Student: The target is SecB, a preprotein translocase subunit from Bacteroidota: MIAVESKLKLISSDIFQSDISYKPKSDLSQRETIIKMRDLPVDIDFDIKTNKDGSLFVFSNVQINAHNDADFGYSIFVAGITVFTFAEGTDEDEKKSLIGSAVNISITNLRNYISNATSYYPLGSFSFHSIDMKALFEAKAGEKKEQQKKNGPVDQEFFDDEYKN

The starting binder is an 86-residue miniprotein: HSEQFYKDLVIESAKYLFKVYEQRPEDTARQLAEIIKNFAEKVVARSGVKDVEEFANDLQELLDLVSDNPEILKEAKEGVRELIGK

Structure prediction before any mutation:
Amino acid sequence: MIAVESKLKLISSDIFQSDISYKPKSDLSQRETIIKMRDLPVDIDFDIKTNKDGSLFVFSNVQINAHNDADFGYSIFVAGITVFTFAEGTDEDEKKSLIGSAVNISITNLRNYISNATSYYPLGSFSFHSIDMKALFEAKAGEKKEQQKKNGPVDQEFFDDEYKN
Amino acid sequence: HSEQFYKDLVIESAKYLFKVYEQRPEDTARQLAEIIKNFAEKVVARSGVKDVEEFANDLQELLDLVSDNPEILKEAKEGVRELIGK
């Protein structure tokens, strides 16, 4: 089967920063450490910017066990950007539905990067769990509403993008 | 892509990075400036911009819009200025 090209065109993907470290803890076995790591929260955030030329910039970061007093297992912070354009003739409703795909691609790129980078580390490859994208977008929308209550109208950049896909 | 696209890419990335680093307890102005410099170098290499000095000067002006923190701004501008020496 030959895949049909999406109207969401991937231009580039880059990592800004990757802070990955391993902290051994003598009273934890490797198995115990892996199990504890699976239960750690996965902190994901993203920002979307529609550039003046219609390009879409999707910024994202993932943090797992990234606090400064972490004392076991992997500590992970990765931040990056993925750039897209829309095919000619893509209408506004199509663009809004494709933004959800763009964010999912961006997070998947970070998951794959982390899995590959950790493959060289003592516990081996670590891949964080699947993400409920609907819950993620709802949580992001709630954060924007809370900011509006505290600060009044937010910058145009927060309203240029659709988080509800 | 146009030269303006590449300037926008660097500046919007810098805006994002400033936001992220303000939330991290370990950030320093030098670390942030290094990340911005490295990304700007990558963008310049990909874009094929001929007048690197003009590009770097424009970025330095635009960085004033990204942060009002004088230490971070100084380091970021110095990093971007190093593009001219290449």
């Amino acid at each position: 089967m030959i895949a049909v090209e999406s109207k969401l065109k991937l231009i580039s993907s880059d990592i800004f920063q990757s802070d990955i470290s391993y902290k051994p803890k003598s009273d934890l076995s490797q198995r115990e450490t892996i199990i504890k790591m699976r239960d750690l929260p996965v902190d994901i955030d993203f920002d979307i910017k529609t550039n003046k030329d219609g390009s879409l910039f999707v910024f994202s970061n993932v943090q797992i066990n990234a606090h400064n007093d972490a004392d076991f297992g992997y500590s992970i912070f990765v931040a990056g950007i993925t750039v897209f354009t829309f095919a000619e003739g893509t209408d506004e409703d199509e663009k809004k539905s494709l933004i959800g795909s763009a964010v999912n691609i961006s997070i998947t790129n970070l998951r794959n990067y982390i899995s590959n980078a950790t493959s060289y580390y003592p516990l081996g490859s670590f891949s964080f769990h699947s993400i409920d994208m609907k819950a993620l977008f709802e949580a992001k929308a709630g954060e924007k509403k809370e900011q509006q209550k505290k600060n009044g109208p937010v910058d145009q950049e927060f309203f240029d993008d659709e988080y509800k896909n | 892509h146009s030269e303006q696209f590449y300037k926008d890419l660097v500046i919007e990335s810098a805006k994002y990075l400033f936001k992220v680093y303000e939330q991290r307890p370990e950030d320093t102005a030098r670390q942030l400036a290094e990340i911005i410099k490295n990304f700007a170098e990558k963008v310049v290499a990909r874009s094929g911009v001929k007048d690197v000095e003009e590009f770097a000067n424009d970025l330095q002006e635009l960085l004033d819009l990204v942060s009002d923190n004088p230490e971070i701004l100084k380091e970021a501008k110095e990093g971007v200025r190093e593009l001219i020496g290449k």

How does it sit?

Tutor: Every structure and outcome here is computed, and none comes from a binding measurement. The binder lays helices 1 and 2 across the target's strands. Binder F5 and L9 cover target F57, while S13, Y16, L17, I35 and F39 surround target F16. Binder K19, R24, K42 and R46 form salt bridges with target aspartates.

Student: What does K15V/F39L do? K15, in helix 1, has no lasting target contact; F39, in helix 2, lies against target D14, F16 and I81.

Tutor: It comes out far behind the start in the prediction. V15 makes no contact, L39 keeps only target F16, and binder D8 loses its hydrogen bond to target N51. Leucine may cover too little of the patch, though either change could contribute.

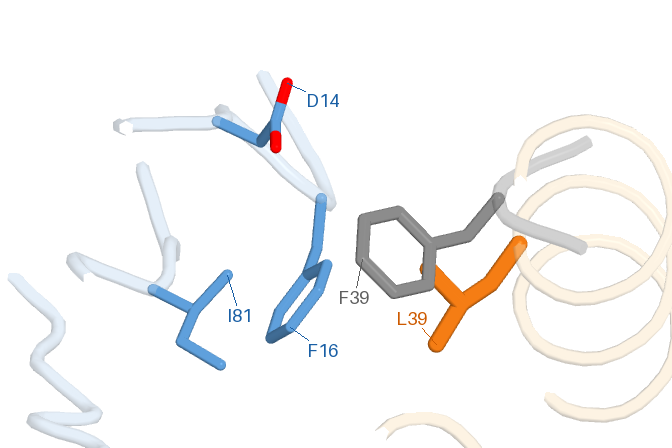
F39L beside target D14, F16 and I81, with the old side chain gray, the new one orange and target residues blue. Here and below, any dashes link polar atoms that lie close in one sampled model; some don't hold up in repeat predictions, and the text doesn't count them.

Student: And S13H/E26I? S13, in helix 1, touches target F16, and loop residue E26 grazes target A66 and N68.

Tutor: That is computed to be unfavorable. H13 still meets target F16, but binder F39 no longer does, and I26 has no steady partner. Histidine may crowd its neighbors.

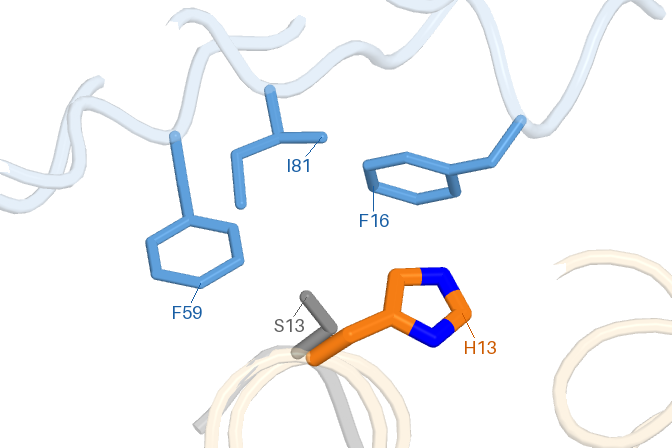
S13H with target F16, F59 and I81.

Student: K19L/E26D alters that loop position too, and removes helix 1's salt bridge to target D47.

Tutor: The prediction is about level, so the start remains the incumbent, the best so far. L19 loses the bridge, but also lysine's nearness to the like-charged target K140, and D26 hydrogen-bonds to target N68. These effects may cancel.

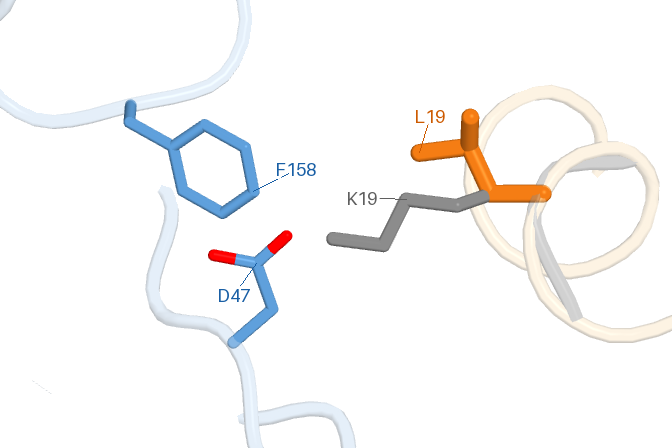
K19L with target D47 and F158.

Student: What about S67D/G85N, in helices 3 and 4? Neither old residue steadily touches the target.

Tutor: This mutant comes out ahead in the prediction and becomes the incumbent, so both changes carry forward. Neither new residue makes steady contact either, leaving the gain unexplained.

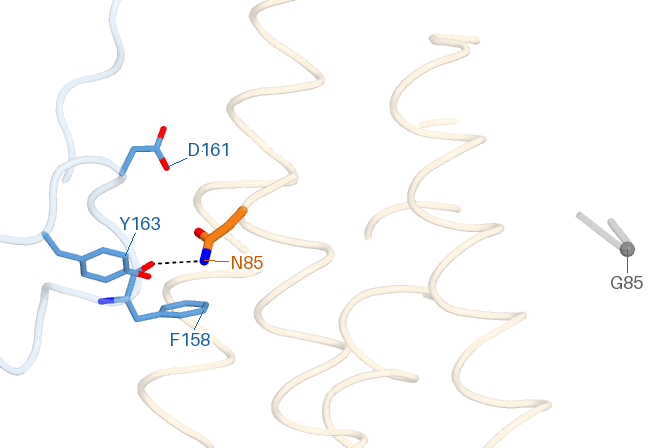
G85N with target F158, D161 and Y163, the old binder laid onto the new pose.

Student: In S13T/R46N, S13 touches target F16, and R46, in helix 2, pairs with target D14. How does it fare?

Tutor: It is computed to be strongly unfavorable. T13 reaches target F59 as well as F16, but N46 has no partner, and binder D8's hydrogen bond to target N51 disappears. The lost salt bridge is a plausible cost, as is threonine's branching in a tight spot.

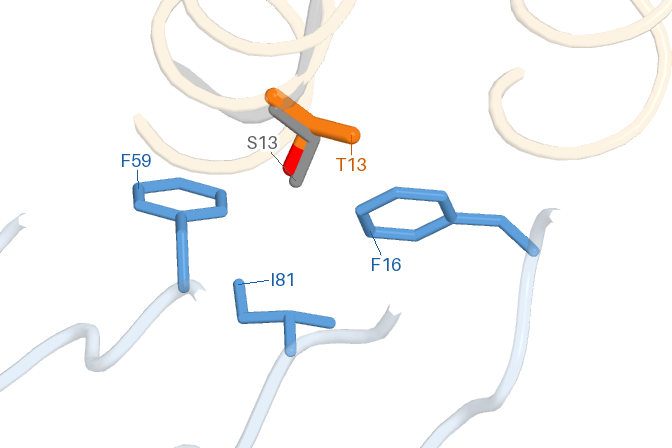
S13T with target F16, F59 and I81.

Student: E12A/L17I lies wholly in helix 1, where E12 rests on target F57 and L17 on target F16.

Tutor: The computed outcome is essentially unchanged, and the incumbent stays. A12 touches target K49, F57 and F59, and I17 keeps target F16. Preserved nonpolar contact probably explains the tolerance.

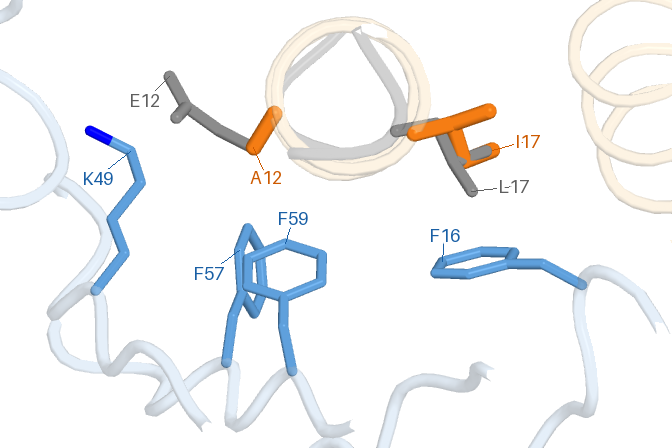
E12A and L17I with target F16, K49, F57 and F59.

Student: How about D8Y/R81G? D8, in helix 1, hydrogen-bonds to target N51; R81, in helix 4, has no steady target contact.

Tutor: The prediction puts it far behind. Y8 lies against target N51 and F57 without that bond, the binder shifts, and its E12 leaves target F57. The ring may displace the helix, while glycine, still without contact, could loosen helix 4.

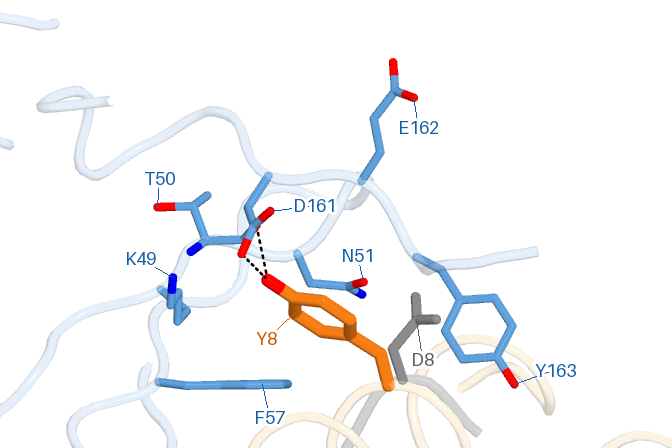
D8Y with target K49, T50, N51, F57, D161, E162 and Y163.

Student: F5H/F39N replaces two rings: F5, in helix 1, over target F57 and V83, and F39 over target D14, F16 and I81.

Tutor: This is computed to be very unfavorable, with no reliable placement of the binder. Polar side chains probably suit these largely hydrophobic patches poorly, but their separate costs are unknown.

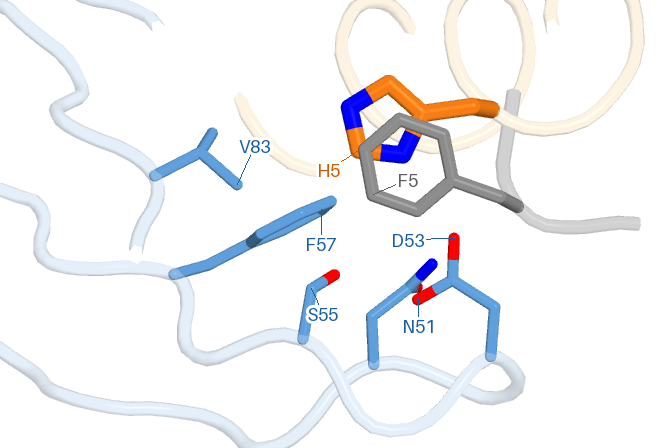
F5H with target N51, D53, S55, F57 and V83.

Student: And S13L/K42Y? S13 adjoins target F16, and K42, in helix 2, forms a salt bridge with target D14.

Tutor: It comes out well behind, and the prediction cannot settle on how it docks. Leucine may be too bulky there, and tyrosine has no positive charge to offer the aspartate.

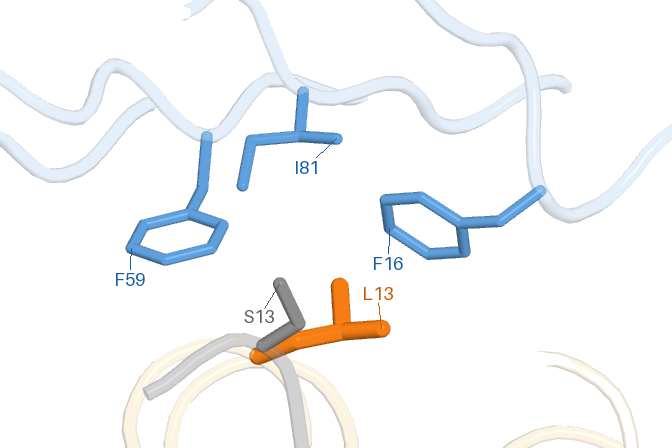
S13L with target F16, F59 and I81.

Student: What happens with K15Y/R81Y? Neither old residue has a lasting target contact.

Tutor: The pair is computed to be favorable and carries forward in the new incumbent. Neither tyrosine steadily touches the target. Elsewhere, binder E12 gains a salt bridge to target K49, and binder D27 hydrogen-bonds to target Q17, though near the like-charged target D19. Binder Y16 and Y21 lose some contacts. The benefit may be indirect, and neither change can be credited alone.

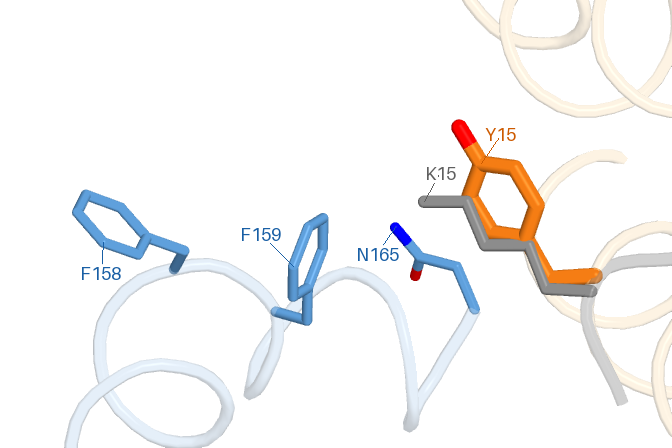
K15Y with target F158, F159 and N165.

Student: F39Y/N85R adds a hydroxyl to the ring over target D14, F16 and I81, and replaces N85, which has no steady partner.

Tutor: That one comes out behind in the prediction. Y39 keeps the same neighbors and R85 gains none, so contacts don't explain it. Burying the hydroxyl may carry a cost.

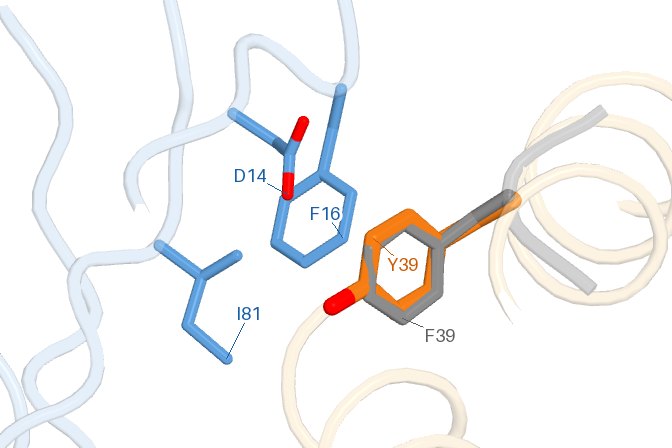
F39Y with target D14, F16 and I81.

Student: What of F5I/E12P? F5 covers target S55, F57 and V83; E12 touches target F57 and pairs with target K49.

Tutor: It is computed to be heavily unfavorable, and the binder's position becomes uncertain. Proline lacks the backbone hydrogen a helix needs and probably distorts helix 1. Isoleucine may also cover less than the ring did.

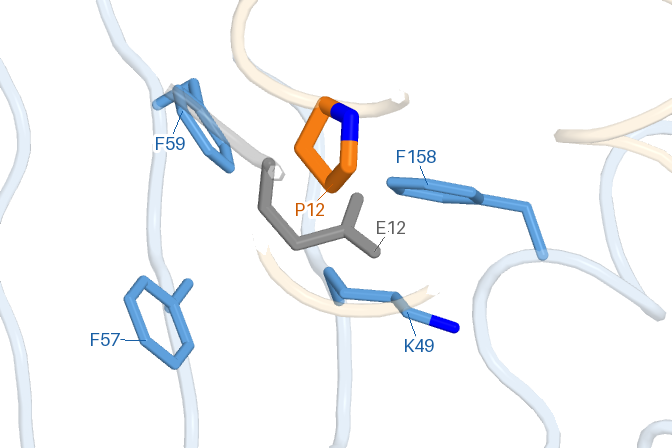
E12P with target K49, F57, F59 and F158.

Student: In L9A/Y15N, L9 leans on target F57, while Y15 has no steady contact.

Tutor: The mutant lands far behind in the prediction. A9 only brushes target F57 and I81, N15 makes no contact, and binder E12 loses its bridge to target K49. Alanine probably leaves a gap, and asparagine is a poor helix former.

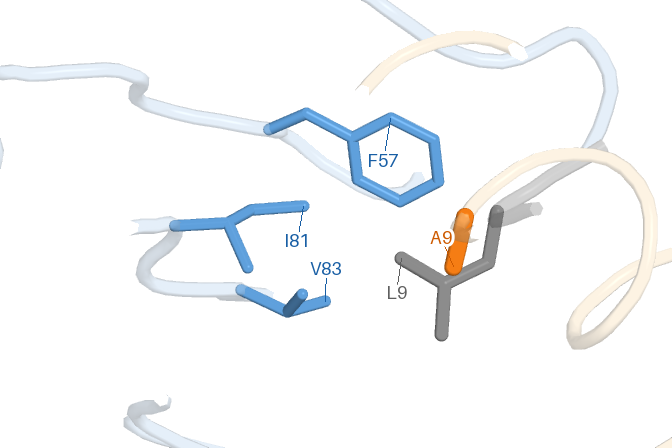
L9A with target F57, I81 and V83.

Student: And L17T/K77E? L17 rests on target F16; K77, in helix 4, has no regular target partner.

Tutor: The computed effect is unfavorable. T17 scarcely reaches target F16, binder S13 loses it, and E77 finds no partner, although binder D8 gains a salt bridge to target K52. Since isoleucine is tolerated at 17, threonine may be too small and polar.

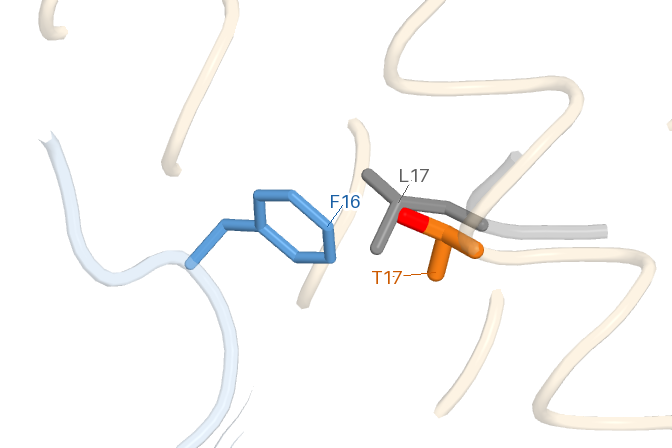
L17T with target F16.

Student: How does L9I/S13H fare? L9 touches target F57, and S13 target F16.

Tutor: Far behind in the prediction, with no dependable docking arrangement. Histidine may again crowd position 13, and isoleucine's branch near the backbone may fit position 9 badly.

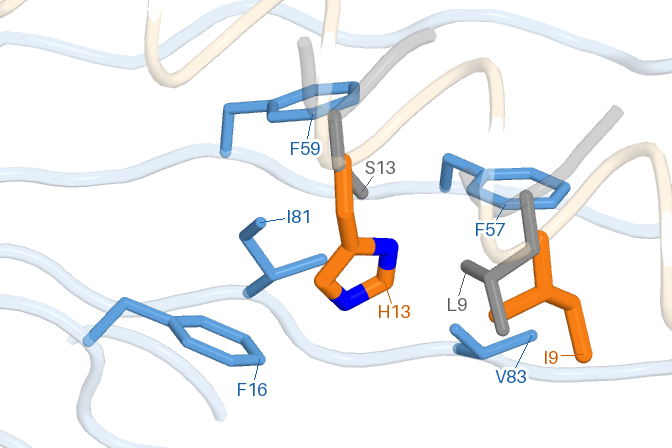
S13H and L9I with target F16, F57, F59, I81 and V83.

Student: Which design is best overall?

Tutor: The incumbent, carrying K15Y/S67D/R81Y/G85N, comes out far ahead of the start in the prediction, with a confidently modelled interface. Its sequence is: HSEQFYKDLVIESAYYLFKVYEQRPEDTARQLAEIIKNFAEKVVARSGVKDVEEFANDLQELLDLVDDNPEILKEAKEGVYELINK

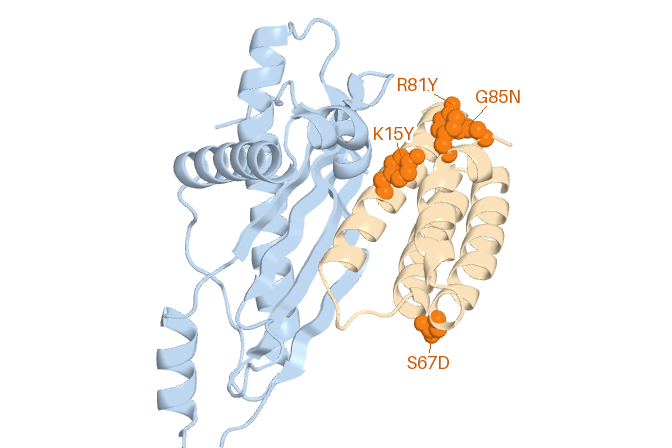
The final complex, with the target pale blue, the binder pale orange and side chains that differ from the start as orange spheres.

Student: So what does this target want?

Tutor: The predictions favor hydrophobic cover over target F57 and F16: phenylalanine at binder positions 5 and 39, leucine at 9, and leucine or isoleucine at 17. They favor a small residue at 13, since every mutant enlarging the serine falls behind. Binder Y16 and I35 also cover target F16, and V20 covers target F77, though none is varied.

Around that core, they favor binder K42 and R46 facing target D14, while R24 pairs with target D19. The charges at binder 12 and 19 appear more negotiable, and the retained changes all lie outside the steady contacts.

They disfavor proline within helix 1, bulk at 8 or 13, and small or polar replacements in the hydrophobic core. Because changes come in pairs, each single-position preference remains an inference.